Computed effects of mutations in a nanobody against Plasmid stabilization system protein

Target, Plasmid stabilization system protein (the sequence may be one domain of it): MDRYTVNTPQTIFDQIKSIKNYIQDVLLSPDAALKTSQLLLEGIKSLQTFPERGFDADEKVGRQISKQYKTFGIVIANRKYLLFYNINTEDKIVNVTHLLPVKSDYAKLFL
Starting nanobody, numbered sequentially along the chain shown: QVQLVESGGGLVQPGRSLRLSCAASGYTISRASAAWYRQAPGKQRELVASINRYGKLNYADSVKGRFTISRDNGKNTVYLQMNSLKPEDTAVYYCNVDGGQYWGQGTQVTVSS

Modelled complex:
């Protein structure tokens, strides 16, 4: 089984912290905040194996998101979030690019 | 209203075979990725096999040479052929498509003498 290095920008980790803090402090749900943050981190880590299992994100949003790489997506955290990424198959690297709520108008981000 | 329905599970003796099916409705799998996962009691769910949109196959090391994933676009169905079954293969088997967008409810496989 091939194992990939998952490159995750600090902005993605900052988003996870913001999501956790919102659930904890605004929705007053500390157990759900911890669970959600753990599921998001587990979803990112899952890309270490079989990252080609993702859907074609370029096709879903209707345009090429990256000039150089095809963008894939998976659904994580109890189907509440999308994780977009590209794959460098030669170097066995997955580059995480976006963490997006499933219930958002995310296609507009790429207009 | 996408639905994935797994079938083909059951109780079998070690060394025997089972073929699992994952029939899709409301979604066309011919250009989709698909995967089989399994979860044994008290264990984390693990990825067993996948087939990507281009037909590339991947298998967990524990099932290589024994399990085969395939896709029948005419029947809109994904299969897992499981040969030489071992007690360690006992689990609930789940299919999904497109990186976890849609999941089935699971089918029990029990391998016991």
């Amino acid at each position: 089984m091939d194992r990939y290095t998952v490159n995750t920008p600090q902005t993605i980790f900052d988003q996870i912290k913001s999501i956790k803090n919102y659930i904890q402090d605004v929705l007053l749900s500390p157990d759900a905040a911890l669970k959600t943050s753990q599921l998001l981190l587990e979803g990112i880590k899952s890309l270490q194996t079989f990252p080609e299992r993702g859907f074609d994100a370029d096709e879903k949003v209707g345009r090429q998101i990256s000039k150089q790489y095809k963008t894939f997506g998976i659904v994580i955290a109890n189907r509440k979030y999308l994780l977009f990424y590209n794959i460098n198959t030669e170097d066995k690297i997955v580059n995480v690019t976006h963490l997006l709520p499933v219930k958002s108008d995310y296609a507009k981000l790429f207009l | 209203q996408v639905q994935l329905v797994e079938s083909g599970g059951g109780l079998v003796q070690p060394g025997r075979s089972l073929r699992l099916s994952c029939a899709a409705s409301g979604y066309t799998i011919s250009r989709a990725s698909a995967a089989w996962y399994r979860q044994a009691p008290g264990k984390q769910r693990e990825l067993v096999a996948s087939i990507n949109r281009y037909g590339k196959l991947n298998y967990a090391d524990s099932v290589k040479g024994r399990f085969t994933i395939s896709r029948d676009n005419g029947k809109n169905t994904v299969y897992l052929q499981m040969n030489s079954l071992k007690p360690e293969d006992t689990a609930v088997y789940y299919c999904n498509v497109d990186g976890g967008q849609y999941w089935g409810q699971g089918t029990q496989v029990t391998v016991s003498s």

All structures and binding outcomes described here come from computation; none has been measured in an experiment.

The first variant, D98V/Y102L, changes two CDR3 residues of the starting nanobody, which serves as the baseline. The pair is computed to be unfavorable. Asp98 gives up its negative charge for a small nonpolar side chain, and Tyr102 exchanges an aromatic ring for an aliphatic one. Neither the baseline nor the variant has a confidently predicted pose, so no contact can explain the result. The baseline stays as it is.

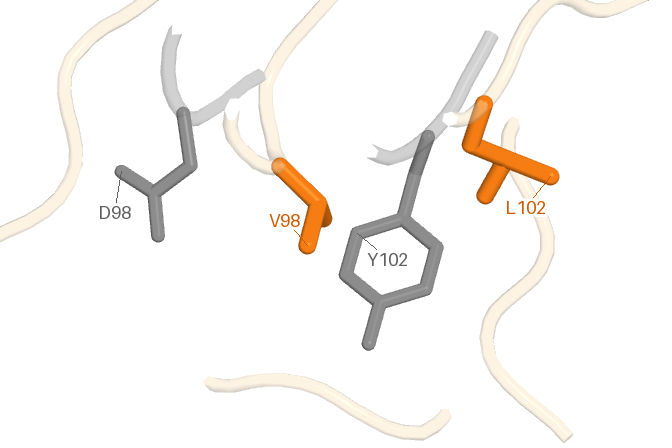
Close-up of D98V/Y102L with the old binder laid onto the new pose, old side chains gray and new ones orange; no residue of the target, which is blue in these views, is close enough to be drawn. Throughout, dashed lines are the polar contacts of just the one model drawn; the description keeps to bonds found in a majority of the models.

S33L/N58G places a larger, nonpolar side chain in CDR1 and removes a polar one from CDR2. This variant, too, is predicted to destabilize the complex relative to the starting nanobody. Again neither pose is reliable enough to say what Ser33 or Asn58 touches, before or after, and the two mutations cannot be separated. The baseline is unchanged.

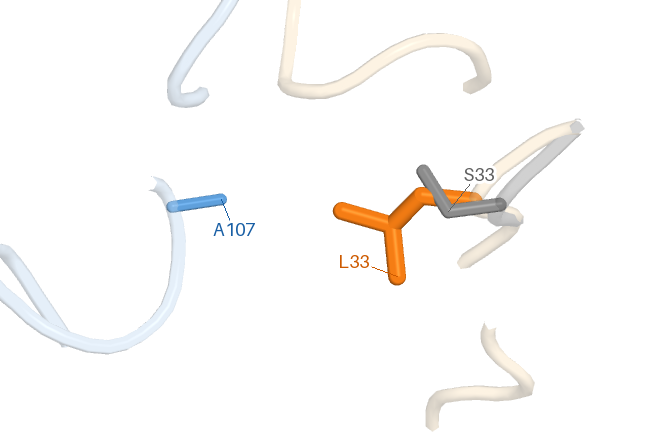
Close-up of S33L with the old binder laid onto the new pose, and the target's Ala107 drawn.

In S33D/G99L, CDR1 gains a negative charge at position 33, while CDR3 gains a bulky nonpolar side chain where Gly99 has none. The combination is computed to be unfavorable. With no confident placement of either binder, the cause remains open, and neither mutation can be blamed alone. The starting nanobody remains the baseline.

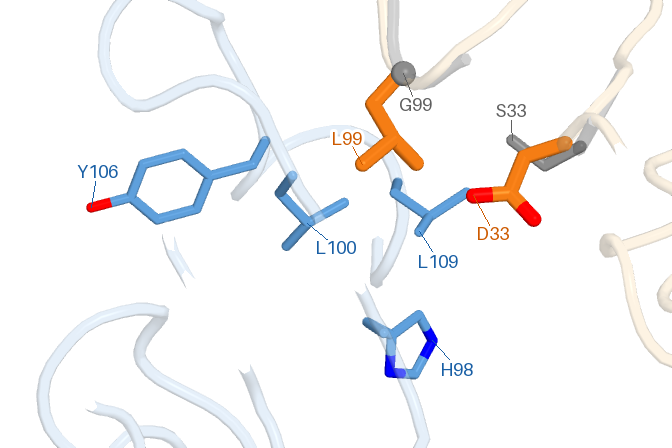
Close-up of S33D/G99L with the old binder laid onto the new pose, and the target's His98, Leu100, Tyr106 and Leu109 drawn.

R53W replaces a positively charged CDR2 side chain with a large aromatic one. The mutation is predicted to stabilize the complex by a large margin. Arg53 has no dependable contacts in the starting model, whereas Trp53 lies against the target's Gly54, Phe55, Asp56, Lys70 and Phe72 and hydrogen-bonds to Asp56. A likely reason is that a broad aromatic surface suits a patch containing two phenylalanines. R53W is carried forward as the new baseline.

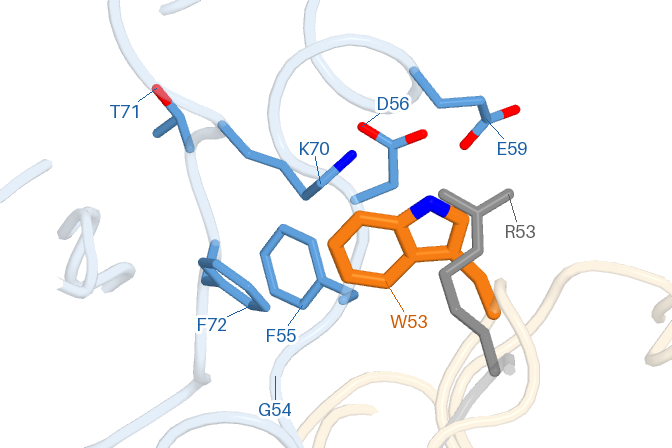
Close-up of R53W, with the target's Gly54, Phe55, Asp56, Glu59, Lys70, Thr71 and Phe72 drawn.

G100P, in CDR3, is computed to be strongly unfavorable. In the baseline, Gly100 makes only slight contact with the target's Val75 and Arg79; with Pro100, the confident pose disappears. Losing such small contacts hardly accounts for so large a drop. The added bulk at a position that holds no side chain may be what the modelled interface cannot accommodate. The baseline keeps Gly100.

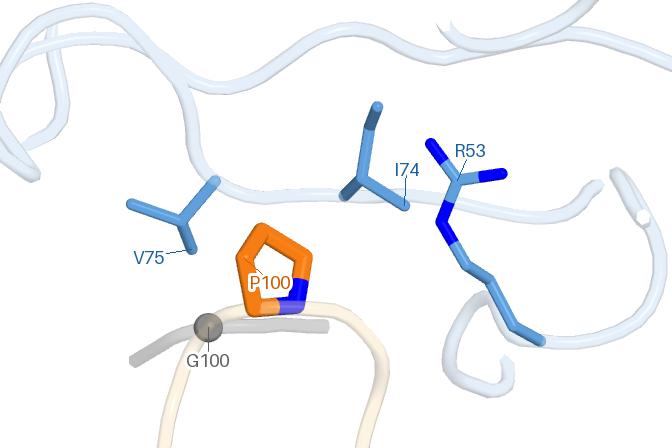
Close-up of G100P, with the target's Arg53, Ile74 and Val75 drawn.

D98E lengthens an acidic CDR3 side chain while keeping its negative charge. The variant is predicted to leave the stability of the complex essentially unchanged. Asp98 rests against the target's Phe55, and Glu98 does the same. The preserved charge and contact plausibly explain the near-tie. With no clear gain, the mutation is not adopted, and Asp98 stays in the baseline.

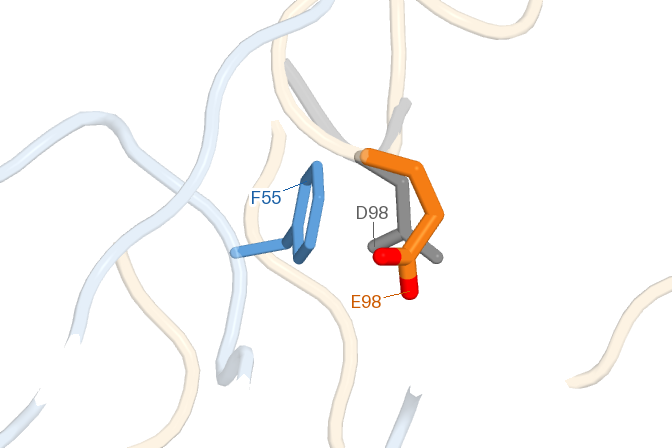
Close-up of D98E, with the target's Phe55 drawn.

W53D returns to CDR2 position 53, swapping the tryptophan for a small, negatively charged residue. It is predicted to destabilize the complex severely. Trp53 covers the target's Gly54, Phe55, Asp56, Lys70 and Phe72 and hydrogen-bonds to Asp56; for Asp53 no confident contacts remain, because the pose itself is lost. The simplest inference is that aspartate is too small and too polar to replace the aromatic surface. Trp53 is retained.

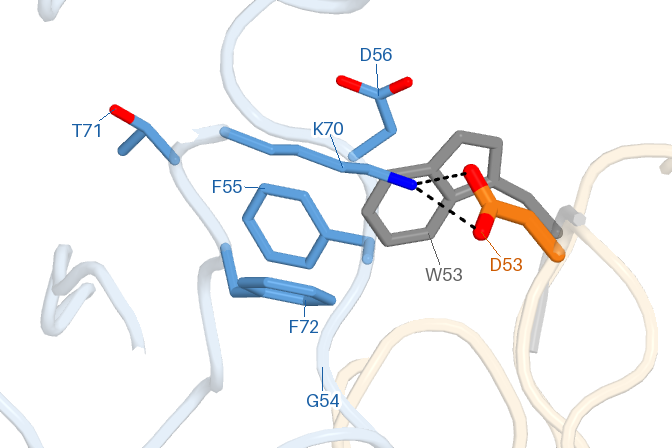
Close-up of W53D, with the target's Gly54, Phe55, Asp56, Lys70, Thr71 and Phe72 drawn.

S33G/Y59W removes a CDR1 side chain and enlarges an aromatic one at the CDR2 end. Together these mutations are computed to be strongly unfavorable. The side chain of Ser33 hydrogen-bonds to the backbone of the target's Gly54, and glycine has no side chain with which to do so. At position 59, tyrosine and tryptophan both make only marginal contact with the target's Phe50. The binder's Asp98 also loses its contact with the target's Phe55. The missing Ser33 hydrogen bond may contribute, but the pair does not isolate it. The baseline is kept.

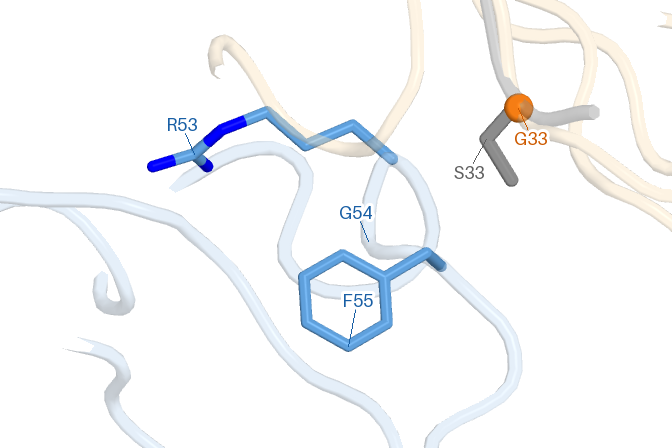
Close-up of S33G, with the target's Arg53, Gly54 and Phe55 drawn.

Y54D exchanges a CDR2 aromatic residue for a short acidic one, and the result is computed to be unfavorable. Tyr54 hydrogen-bonds to the target's Glu52 and packs against Lys70 and Phe72. Asp54 holds no lasting contact with the target, and the neighboring binder residue Asn52 loses its hydrogen bond to the backbone of Glu52. Placing a negative charge near the target's negatively charged Glu52 is a probable drawback. Tyr54 remains in the baseline.

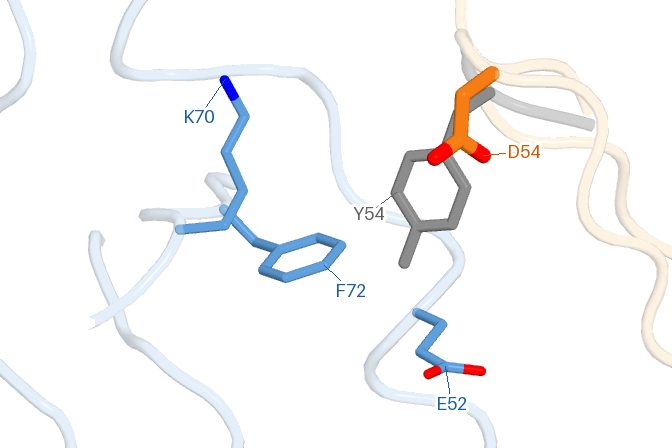
Close-up of Y54D, with the target's Glu52, Lys70 and Phe72 drawn.

W53S tests a small, uncharged polar side chain at the same CDR2 position as W53D. The mutation is predicted to destabilize the complex by a wide margin. Ser53 grazes the target's Asp56 and leaves the rest of tryptophan's contact surface empty. Tyr54 partly rearranges: it gains hydrogen bonds to Asp56 and Lys70 but gives up its hydrogen bond to Glu52 and its packing on Phe72. Serine's small size is the likely problem, since the new hydrogen bonds do not offset the loss. Trp53 stays.

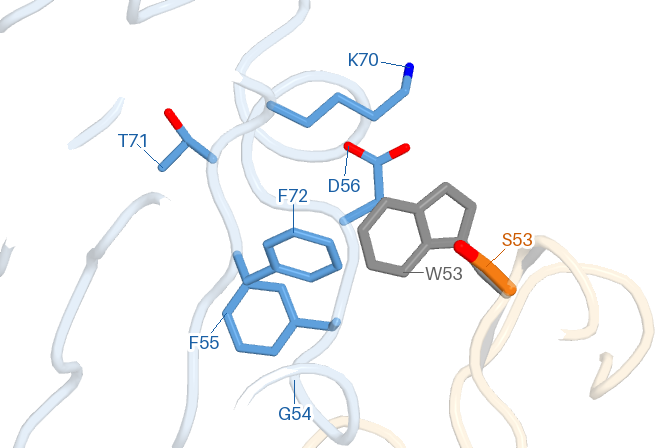
Close-up of W53S, with the target's Gly54, Phe55, Asp56, Lys70, Thr71 and Phe72 drawn.

G100Y puts a large aromatic side chain at the CDR3 glycine, and is computed to be strongly unfavorable. Tyr100 does find a partner, packing on the target's Phe55, in place of glycine's faint contacts with Val75 and Arg79. Meanwhile two CDR2 hydrogen bonds vanish: Asn52 to the backbone of the target's Glu52, and Trp53 to Asp56. The bulk of tyrosine may disturb the surrounding interface more than its own contact repays. Gly100 is retained.

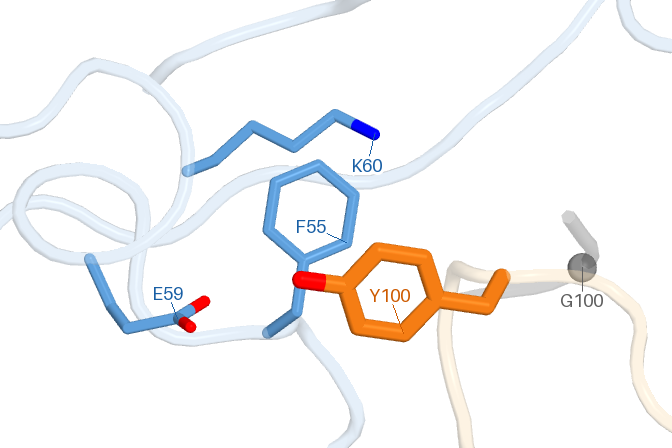
Close-up of G100Y, with the target's Phe55, Glu59 and Lys60 drawn.

In S50R/Y59S, CDR2 gains a long, positively charged side chain at position 50 and loses an aromatic ring at position 59. The pair is predicted to destabilize the complex. Ser50 packs on the target's Arg53, whereas Arg50 sits against Phe55; Ser59 lacks even the slight contact that Tyr59 makes with Phe50. The binder also adopts a different pose, so these changes cannot be read as simple local swaps. Repulsion between Arg50 and the target's Arg53 is one possible reason for the shift. Neither mutation is carried forward.

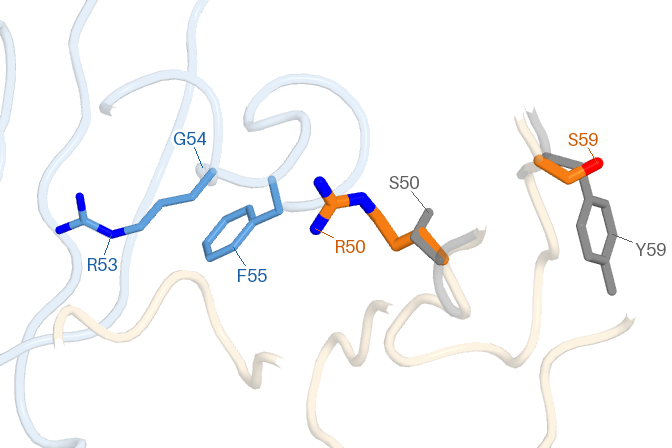
Close-up of S50R/Y59S with the old binder laid onto the new pose, and the target's Arg53, Gly54 and Phe55 drawn.

N58E/Q101R introduces a negative charge in CDR2 and a positive one in CDR3. The pair is computed to be favorable. Asn58 packs on the target's Phe50; Glu58 keeps that contact and adds a side-chain hydrogen bond to the backbone of Glu52, although its charge lies close to the like charge of Glu52. Arg101 packs on Val75, just as Gln101 does. Elsewhere, Tyr54 no longer packs on Lys70. The new hydrogen bond may help, but the benefit cannot be assigned to either mutation. Both join R53W in the new baseline.

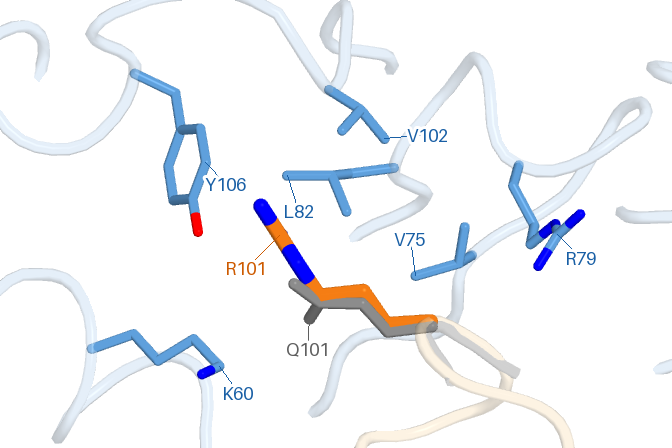
Close-up of Q101R, with the target's Lys60, Val75, Arg79, Leu82, Val102 and Tyr106 drawn.

S50V/G100P combines a nonpolar CDR2 replacement with proline in CDR3, and is predicted to destabilize the complex strongly. Val50 still packs on the target's Arg53, as Ser50 does. Pro100 packs on Ile74 and Val75, more contact than Gly100 has, yet the salt bridge between the binder's Asp98 and the target's Lys60 is lost. Proline is the likelier culprit, given the similar fall of G100P alone on the earlier baseline, but this pair does not prove it. The baseline stands.

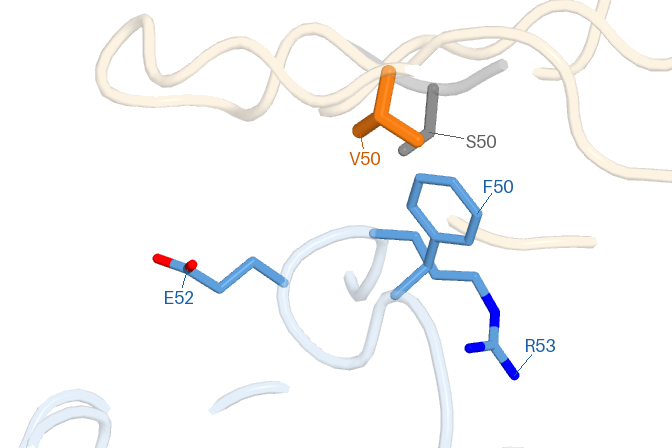
Close-up of S50V, with the target's Phe50, Glu52 and Arg53 drawn.

A34S/W53R alters a CDR1 residue and restores arginine at CDR2 position 53. The variant is computed to be strongly unfavorable. Position 34 has no lasting target contact with either residue. Arg53 packs on the target's Asp56 and forms salt bridges with Asp56 and Glu59, while the binder's Arg31 also pairs with Glu59 and Ser33 shifts to the target's Arg53, packing on it and hydrogen-bonding to its backbone. Against this, Trp53's packing on Phe55, Lys70 and Phe72 is gone, as are Ser50's packing on Arg53 and the hydrogen bonds from Asn52 and Tyr54 to Glu52. The added charge pairs apparently do not repay the lost aromatic packing. Trp53 and Ala34 stay.

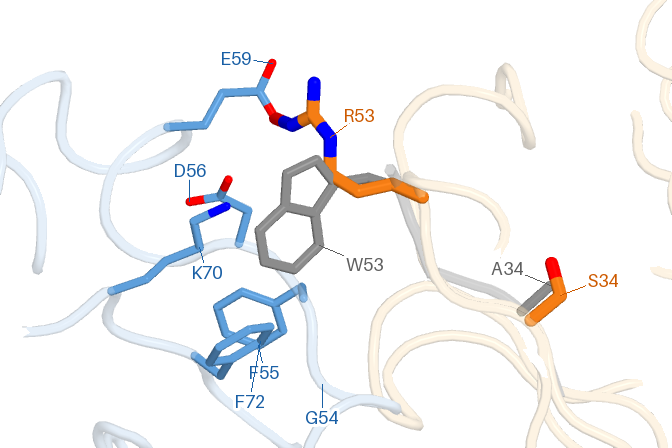
Close-up of A34S/W53R, with the target's Gly54, Phe55, Asp56, Glu59, Lys70 and Phe72 drawn.

W53I/G99Y tries a nonpolar but non-aromatic side chain in CDR2 and a large aromatic one in CDR3. These mutations together are predicted to destabilize the complex severely, and no confident pose survives. In the baseline, Trp53 covers Phe55, Asp56, Lys70 and Phe72 of the target, and the backbone of Gly99 hydrogen-bonds with the backbone of Val75. Isoleucine offers less surface than tryptophan and no side-chain hydrogen bond, which may matter, but the effect of Tyr99 cannot be separated. The baseline is unchanged.

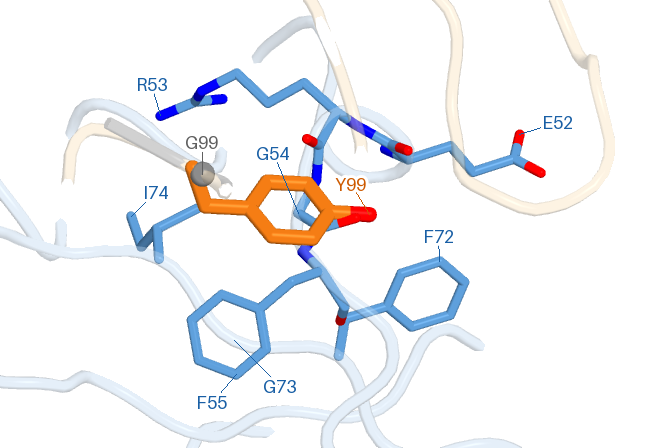
Close-up of G99Y with the variant laid onto the earlier design's pose, and the target's Glu52, Arg53, Gly54, Phe55, Phe72, Gly73 and Ile74 drawn.

S50Y enlarges a small CDR2 side chain into an aromatic one. The mutation is computed to be favorable. Ser50 packs only on the target's Arg53, while Tyr50 reaches Phe50, Glu52 and Arg53. The binder's Asp61 loses its packing on Met1, evidently a tolerable cost. The gain probably reflects the wider surface that tyrosine covers. S50Y is carried forward, giving a baseline with R53W, N58E, Q101R and S50Y.

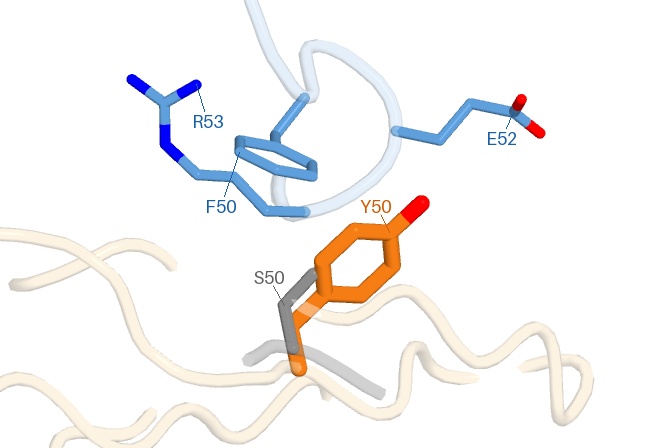
Close-up of S50Y, with the target's Phe50, Glu52 and Arg53 drawn.

Y50S/W53R reverses two of the CDR2 mutations at once, and is predicted to destabilize the complex strongly. Ser50 retains only the contact with the target's Arg53. Arg53 packs on and forms salt bridges with Asp56 and Glu59, but Trp53's contacts with Gly54, Phe55 and Phe72 disappear. Ser33 moves its hydrogen bond from the backbone of Gly54 to that of Arg53, Tyr54 trades Glu52 for Asp56, and Asn52 loses its bond to the Glu52 backbone. Lost aromatic surface is the probable cause, though the pair leaves the two contributions unseparated. The baseline is kept.

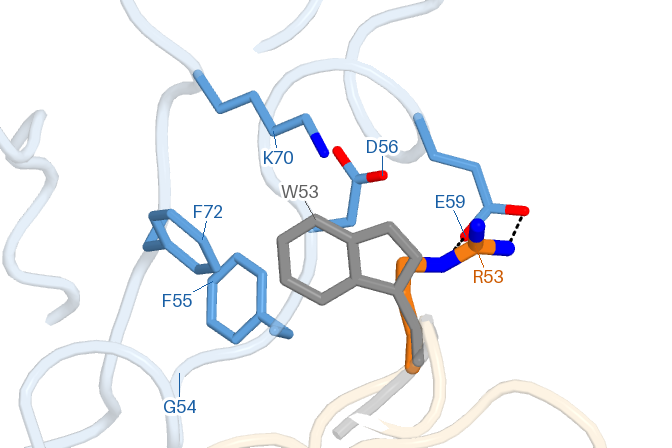
Close-up of W53R, with the target's Gly54, Phe55, Asp56, Glu59, Lys70 and Phe72 drawn.

The best design overall is therefore the starting nanobody with S50Y, R53W, N58E and Q101R, predicted to bind far better than the start and, unlike it, to have a confident interface.

Final design: QVQLVESGGGLVQPGRSLRLSCAASGYTISRASAAWYRQAPGKQRELVAYINWYGKLEYADSVKGRFTISRDNGKNTVYLQMNSLKPEDTAVYYCNVDGGRYWGQGTQVTVSS

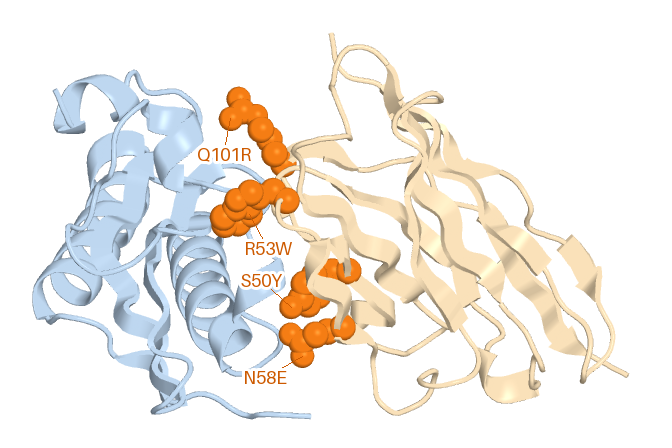
The whole final complex, with the target pale blue, the binder pale orange and the side chains that differ from the start shown as orange spheres.

The predictions favor a binder that meets this target mainly through CDR2, with support from CDR1 and CDR3. Position 53 calls for tryptophan, which covers Phe55 and Phe72 and hydrogen-bonds to Asp56. Aspartate and serine fail there on their own; arginine and isoleucine fail in pairs, arginine even while forming salt bridges. Position 50 favors tyrosine over serine, while valine and arginine appear only in losing pairs. Tyrosine at position 54 suits Glu52 and Phe72, and aspartate is a poor substitute.

Around this core, Asn52 hydrogen-bonds to the Glu52 backbone, Lys56 forms a salt bridge with Glu52, and the framework residue Leu47 packs on Phe50. Glu58 and Arg101 are favored as a pair, with their separate value unknown. At position 33, serine's hydrogen bond to the Gly54 backbone seems worth keeping, although its replacements were all tested alongside other mutations.

In CDR3, an acidic residue at position 98 fits beside Phe55 and Lys60, with aspartate and glutamate about equal when compared. Gly99 contributes a backbone hydrogen bond to Val75; its larger replacements lose only in pairs, so that lesson is tentative. Gly100 is firmer: proline and tyrosine are each strongly unfavorable alone. In short, the predictions favor broad aromatic side chains in CDR2 and compact glycines at the CDR3 contact, and they caution against trading aromatic packing for extra charge pairs.